# Tuning a nanobody against a molybdopterin synthase sulfur carrier

The target is the molybdopterin synthase sulfur carrier subunit from an unclassified Candidatus Bathyarchaeota archaeon: MGKVKVKFFSHLRYATGMKETDMEIDDGEMLIKLIERLIQKFGSNFEDRIKDKETGTLAPFLIMVGQEEISSVNGDLNHRLSNGDVVSLLDPVGGG

The starting binder is a 120-residue nanobody: QVQLVETGGGLVQAGGSLRLSCAASGNISSINLMGWFRQAPGKQRELVAAITRDGDADYADSVKGRFTISRDNTKGSVYLQMNSLKPEDTAVYYCAAWEFDRGRGIKSYWGRGTQVTVSS

Predicted structure:
């Protein structure tokens, strides 16, 4: 069992009501599983921000795991997490 | 494509100030998010500040209250005003920019970095 720190930037702070949270993970847990746990923890306000309601897939946002930059839509969401990782989620506001 | 060039790094005494600038050139109309990262020797690169096209800014806890990010969308520039500098702020500072495309995902651009050294 490991633990990661998840940081929320931009509108994701408002969607979660906090700047950061610690999350327990299984050793080697995939990033997509962590995202699912975050949805369970924070509910529809968070889910509505990070998912496209029409398609059910993730909306575009940037994920940083330490030095790794991962796109929510075309990045490797099977990236495996380690104890002590810092995962930052950045939601760009506006068009694009 | 987009190219990023940082300026404004240097050597400064603790308690002092520096202003970093990052100029973006090329097709900047689709850049949604810009930001600053830093990497100190022997440490992982960390996010310092980010700012959206609409001007919403976020900061790492370690710099909040001391650093201010700002952005000029017409010039495609982003700035980092760094006040009350500490030796712990010593790092290479990188400018980054992201295009967000609903159908294709995220494209990132990174500058070469500029050294900031804060002496005690």
């Amino acid at each position: 069992m490991g633990k990661v720190k998840v940081k929320f930037f931009s509108h994701l702070r408002y969607a979660t009501g906090m700047k950061e949270t610690d999350m327990e993970i299984d050793d080697g847990e995939m990033l997509i599983k962590l995202i699912e746990r975050l949805i369970q923890k924070f509910g529809s306000n968070f889910e509505d921000r990070i998912k496209d309601k029409e398609t059910g897939t993730l909306a575009p946002f940037l994920i940083m795991v330490g030095q790794e930059e991962i796109s929510s839509v075309n990045g490797d969401l099977n990236h495996r997490l380690s104890n002590g990782d810092v995962v930052s989620l950045l939601d760009p506001v506006g068009g694009g | 494509q987009v190219q990023l060039v940082e300026t404004g790094g240097g050597l400064v005494q603790a308690g002092g100030s520096l202003r970093l600038s990052c100029a973006a050139s090329g097709n900047i109309s689709s850049i949604n998010l810009m930001g600053w990262f830093r990497q100190a020797p022997g440490k992982q690169r960390e996010l310092v500040a980010a700012i959206t096209r609409d001007g919403d800014a976020d900061y790492a806890d370690s710099v909040k209250g001391r650093f201010t990010i700002s952005r000029d969308n017409t010039k495609g520039s982003v700035y980092l005003q760094m006040n009350s500098l500490k030796p712990e702020d010593t790092a290479v500072y990188y400018c980054a920019a992201w295009e967000f495309d609903r159908g294709r995902g995220i494209k990132s651009y990174w500058g070469r970095g500029t050294q900031v050294t804060v002496s005690s």

The site centers on a hydrophobic surface of the target formed by strand residues F9, L62, M64 and L90 and loop residues P60, F61, P92 and V93. Around it lie the target's basic R13 and K19 and acidic D52, E54 and E69. Numbering is sequential along each chain, without an antibody scheme.

All structures and outcomes here are model predictions, and experiments might tell a different story. Each round mutates the parent sequence, meaning the best binder so far, and is compared with it.

## Round 1: W98Y, D101Q, S108Y

With W98Y, D101Q and S108Y in CDR3, the nanobody ranks far worse and has no reliable pose. In the parent, W98 rests against target L62, both W98 and S108 hydrogen-bond to target E69, and D101 makes no lasting contact. Two tyrosines may fit poorly around E69, though the mutations cannot be judged separately.

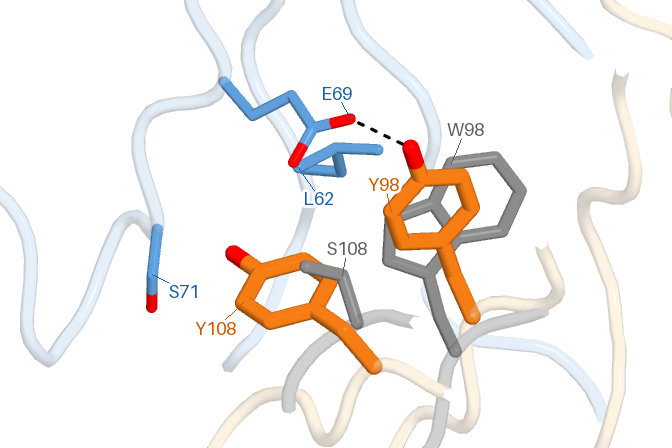
W98Y and S108Y near target L62, E69 and S71, with old side chains gray, new ones orange and target residues blue. Here and below, any dashes link polar atoms that lie close in one sampled model; the description keeps to bonds found in a majority of the models.

## Round 2: S108E

S108E alone is expected to make a much weaker binder, which the model cannot place with confidence. Serine's hydroxyl donates a hydrogen bond to target E69. Glutamate probably removes that bond and brings two negative charges together.

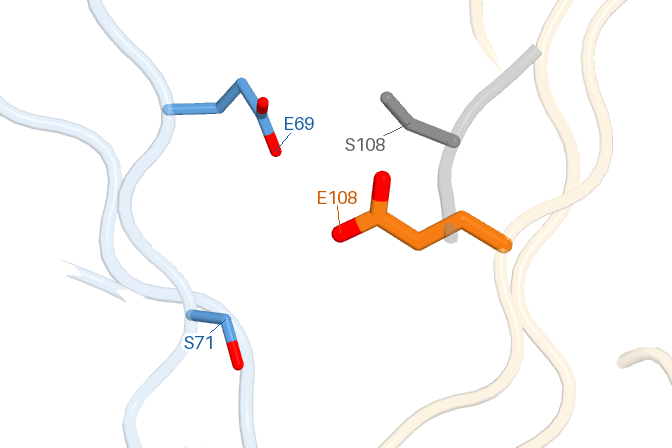
S108E beside target E69 and S71.

## Round 3: L33F, T52H, F100S

Changing all three CDRs with L33F, T52H and F100S gives a far worse ranking and no dependable pose. The original residues cover hydrophobic ground: L33 meets target L90, T52 meets P92 and V93, and F100 spans P60, F61 and P92. The new rings may crowd the interface while serine leaves a gap.

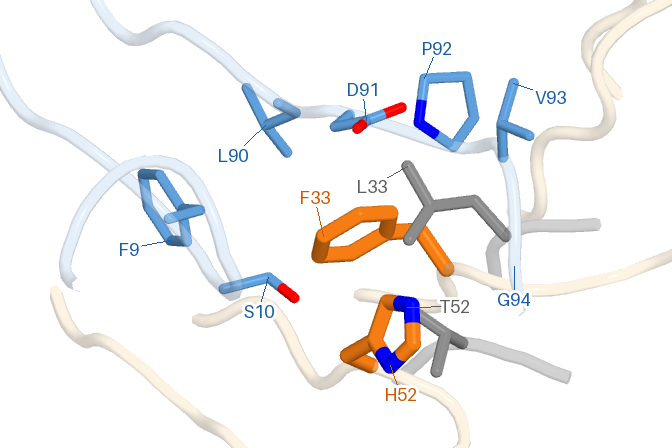
L33F and T52H near target F9, L90, P92 and V93.

## Round 4: T52V, G103F

The pair T52V and G103F ranks better and becomes the parent sequence. In CDR2, valine keeps threonine's contacts with target P92 and V93 and adds G94; a methyl in place of a hydroxyl plausibly suits this nonpolar spot. In CDR3, F103 only grazes target V73, while neighboring R102 gains a salt bridge to target E54. Either mutation could be responsible.

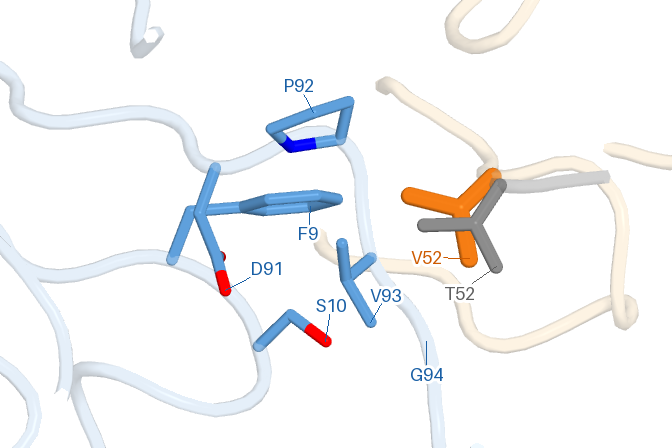
T52V against target P92, V93 and G94.

## Round 5: R102N, I106L

Together, R102N and I106L in CDR3 are expected to weaken binding. Neutral asparagine gives up arginine's salt bridges to target D52 and E54. Leucine still reaches target L62 and S71 but loses F61, so both changes remove contacts.

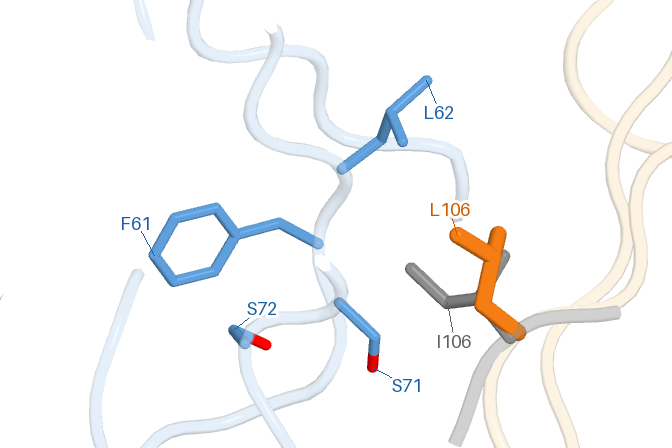
I106L near target F61, L62 and S71.

## Round 6: D56P, R104H, I106K

The variant carrying D56P, R104H and I106K ranks far worse, and its placement is uncertain. In the parent, D56 just brushes target S10 and G94, and R104 bonds to target N74 through its backbone. Lysine puts a charge where I106 meets target F61 and L62, a likely cost, although proline could also distort CDR2.

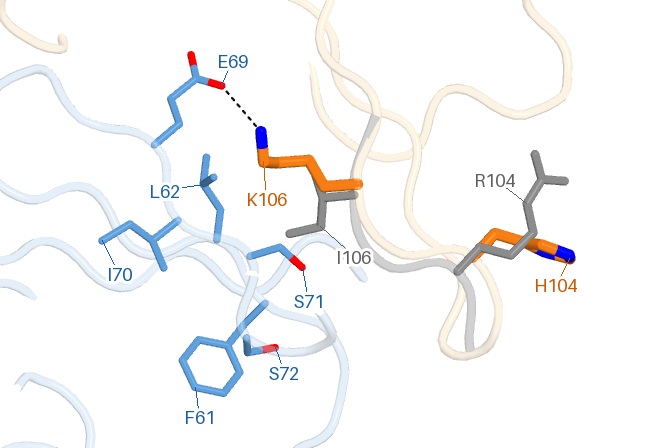
I106K and R104H near target F61, L62, E69 and S71.

## Round 7: D58N, W98L

D58N with W98L is expected to be a much weaker binder, with no convincing pose. D58 in CDR2 lies against target F9 and forms a salt bridge with R13, which asparagine cannot do. Leucine at 98 lacks the ring NH that tryptophan offers target E69.

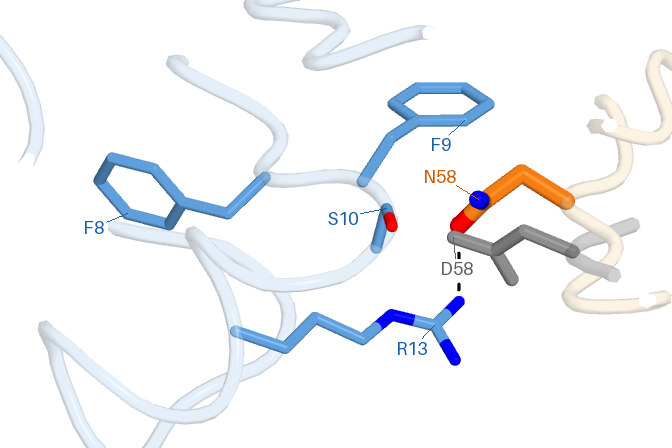
D58N near target F9, S10 and R13.

## Round 8: I106V

I106V, which removes a single carbon, ranks far better and is carried forward. Valine retains the contacts with target F61, L62 and S71 and adds a backbone hydrogen bond to S71. Elsewhere, binder R102 settles against target E54, and R104 loses its bond to target N74. The smaller side chain may let CDR3 sit more comfortably.

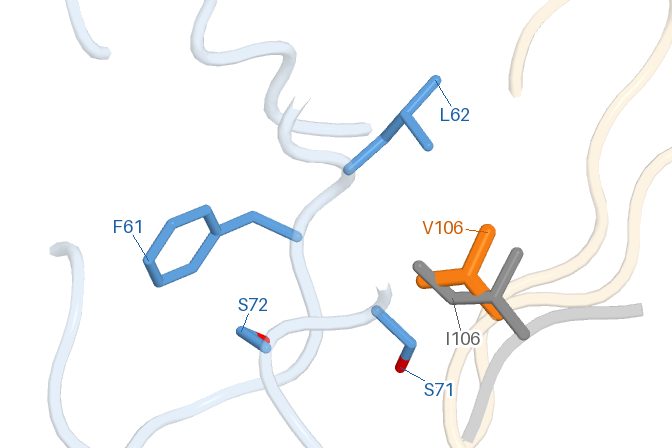
I106V against target F61, L62 and S71.

## Round 9: W98L, F100H

Combining W98L and F100H produces a far worse ranking. L98 touches target L62 and P92 but loses the hydrogen bond to E69. H100 keeps target P60 and P92 and picks up V93, yet lets go of F61 and L62. The more polar ring seems a poorer cover for this patch.

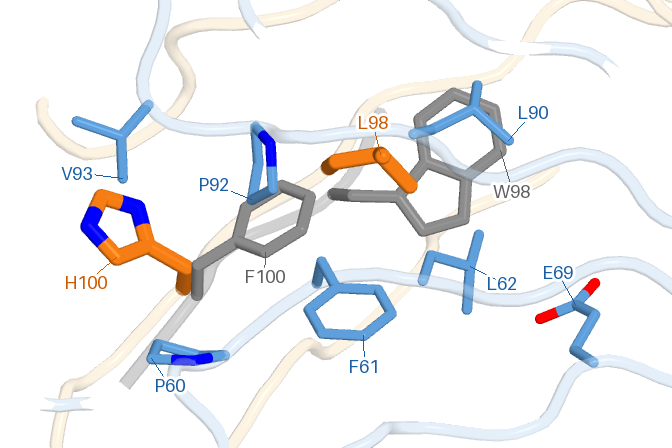
F100H and W98L near target P60, F61, L62, E69 and P92.

## Round 10: A57Y, F100L, F103S

Much weaker binding is expected from A57Y, F100L and F103S. Y57 gains a backbone hydrogen bond to target R13, but L100 no longer reaches target F61 or L62, and S103 lacks F103's backbone bond to target N74. Binder R102 also loses target E54, suggesting that CDR3 has loosened more broadly.

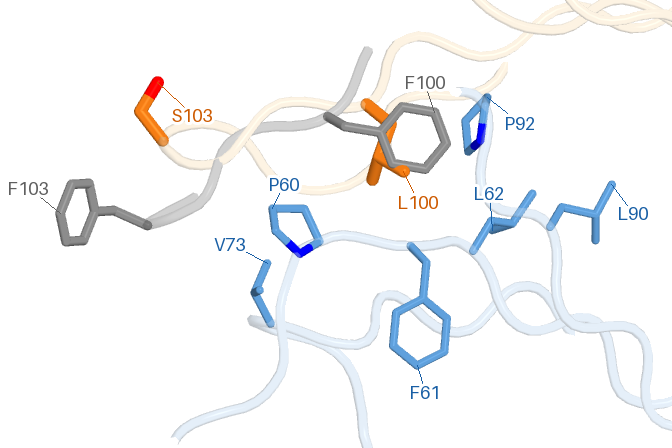
F100L and F103S near target P60, F61, L62, V73 and P92.

## Round 11: V52F, G105Y, S108R

V52F, G105Y and S108R together rank far worse, leaving the pose unresolved. Each enlarges a small residue: V52 sits against target P92 and V93, G105 skims S71 and V73, and S108 bonds to E69. Arginine could in principle pair with E69, but crowding at any of these positions may outweigh that.

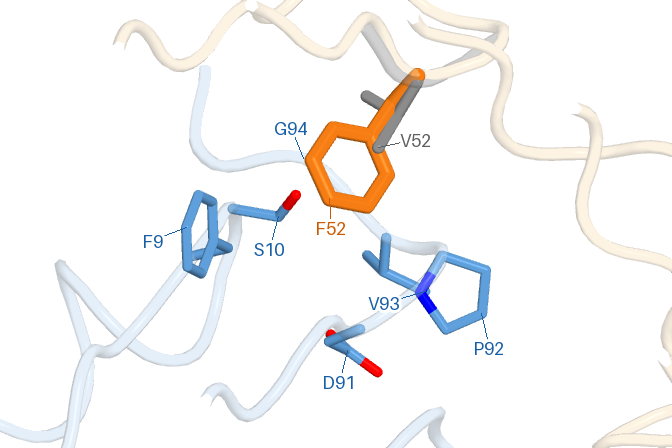
V52F, with the variant laid onto the parent's pose, near target P92, V93 and G94.

## Round 12: F100S, R102S

The double mutant F100S and R102S is expected to be a far weaker binder and finds no trustworthy pose. Serine is too short to cover target P60, F61, L62 and P92 as F100 does. It also has no charge to replace R102's salt bridges with target D52 and E54.

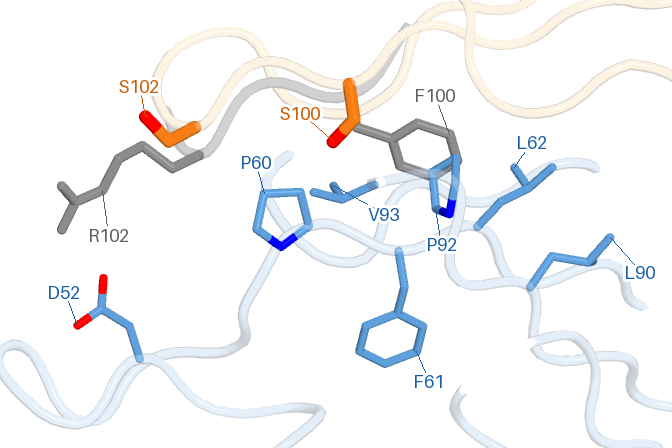
F100S and R102S near target D52, P60, F61, L62 and P92.

## Round 13: V52T, V106I

Restoring two starting residues with V52T and V106I ranks far worse. T52 keeps target P92 but loses V93, and binder F103 drops its bond to target N74. I106 makes the same contacts as valine, including the backbone bond to target S71, so that bond alone cannot explain valine's advantage in round 8.

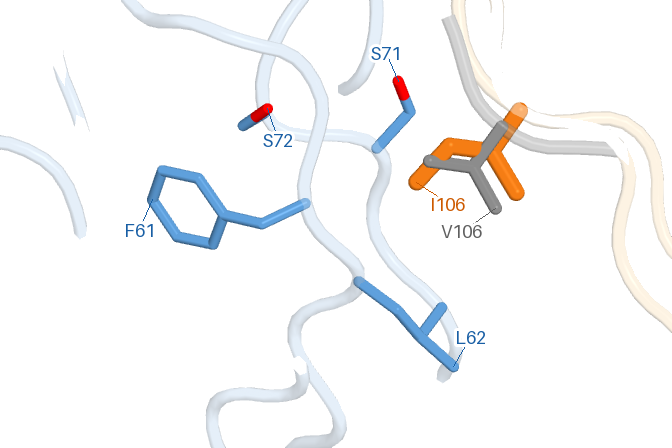
V106I beside target F61, L62 and S71.

## Round 14: W98I, G105W

W98I and G105W yield a far worse ranking and no credible pose. Isoleucine cannot reproduce W98's hydrogen bond to target E69. Tryptophan at 105 adds a large ring next to target S71 and V73, where there may be little room.

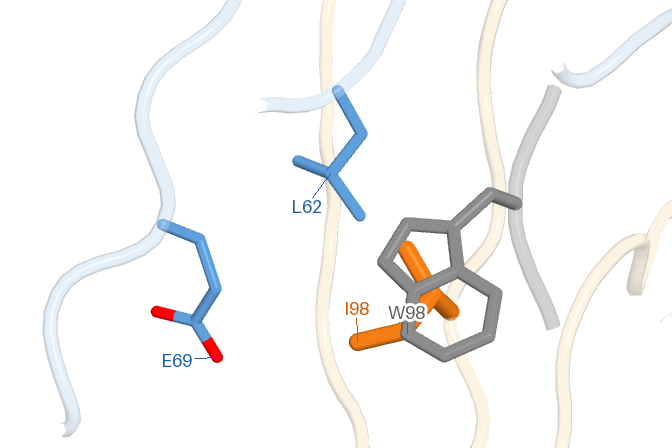
W98I near target L62 and E69.

## Round 15: S29F, N32D, D56H

With S29F, N32D and D56H, the nanobody is expected to be a stronger binder, and it becomes the parent sequence. In CDR1, position 29 makes no lasting contact before or after, and position 32 stays against target P92. H56 gives up aspartate's salt bridge to target R13 and hydrogen bond to the G95 backbone, but keeps G94 and adds Y14. That ring contact may help, though no variant isolates it.

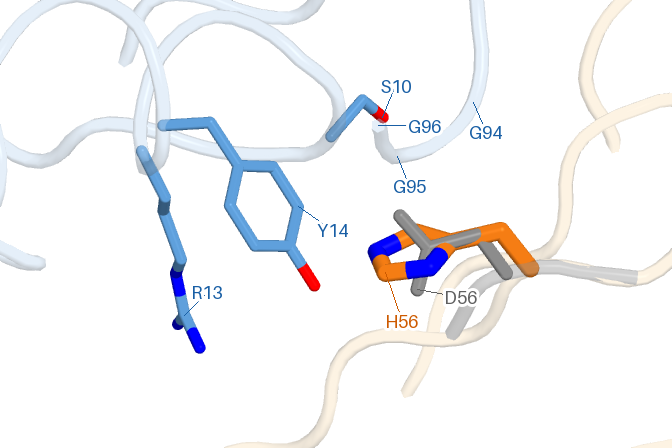
D56H near target R13, Y14, G94 and G95.

## Round 16: V106L

On its own, V106L ranks far worse. Leucine preserves the contacts with target L62 and S71, backbone bond included, but loses F61, as it did in round 5. Binder V52 and H56 also slip off target V93 and G94, respectively. A longer side chain that branches farther from the backbone appears to fit poorly.

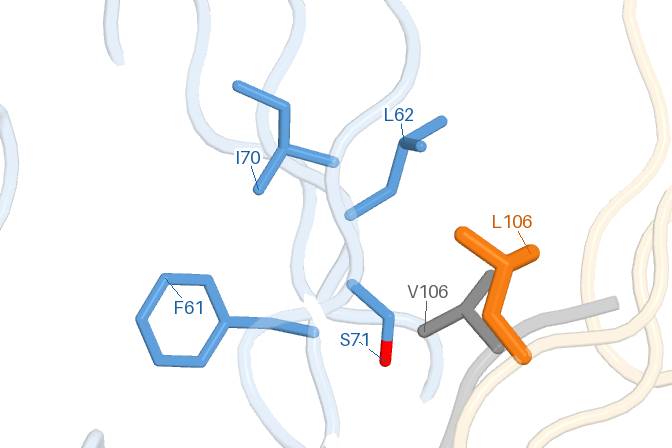
V106L near target F61, L62 and S71.

## Round 17: F100M

F100M is expected to give a weaker binder. Methionine holds on to target P60, F61 and P92 but misses L62, and binder H56 loses target G94. A flexible hydrophobic chain apparently covers this patch less fully than a flat phenyl ring.

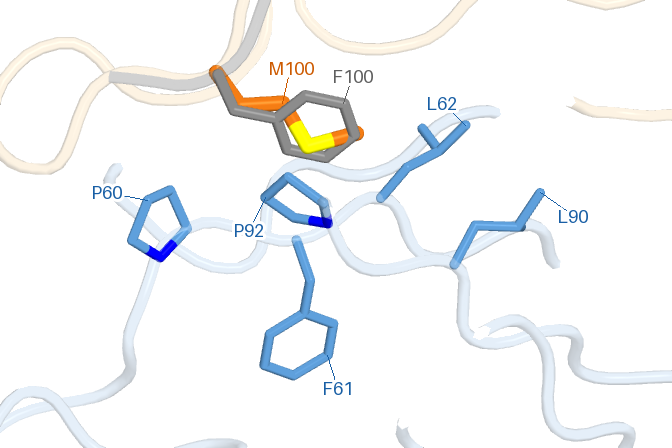
F100M near target P60, F61, L62 and P92.

## What this target wants

The best design comes from round 15 and carries S29F, N32D, T52V, D56H, G103F and I106V. It ranks far better than the start, and its interface is predicted with confidence.

Its sequence is: QVQLVETGGGLVQAGGSLRLSCAASGNIFSIDLMGWFRQAPGKQRELVAAIVRDGHADYADSVKGRFTISRDNTKGSVYLQMNSLKPEDTAVYYCAAWEFDRFRGVKSYWGRGTQVTVSS

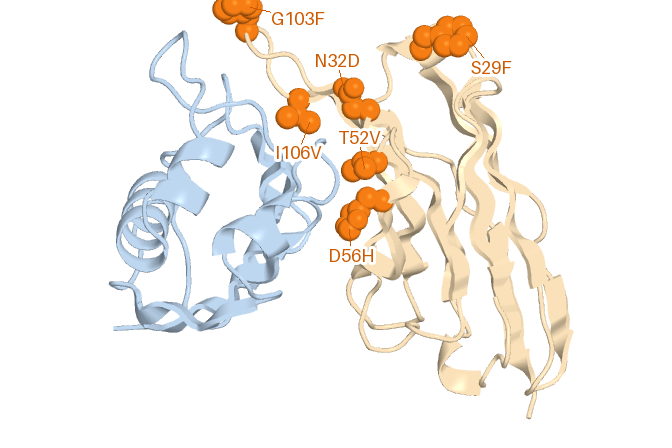
The final complex, with the target pale blue, the binder pale orange and side chains that differ from the start as orange spheres.

The predictions favor closely fitted hydrophobic side chains at the center. Binder F100 spans target P60, F61, L62 and P92, while compact V106 fits against F61, L62 and S71. Single mutations support both choices. Binder L33, F37 and L47 extend the cover to target L90, M64 and F9.

Around that core, the models favor complementary polar groups: hydrogen-bond donors W98, S108 and W110 for target E69, positive R102 for target D52 and E54, and negative D58 and D61 for target R13 and K19. Binder V52 against target P92 and V93, and H56 against target Y14, also belong to improved designs, though each arrives with other mutations.

The clearest things to avoid, by these predictions, are an acid at 108, anything longer than valine at 106, and trading away the phenyl ring at 100. Variants that replace W98, remove the charge at 58 or 102, or add bulk at 52 or 105 also rank worse, but always in combination, so those warnings are less certain.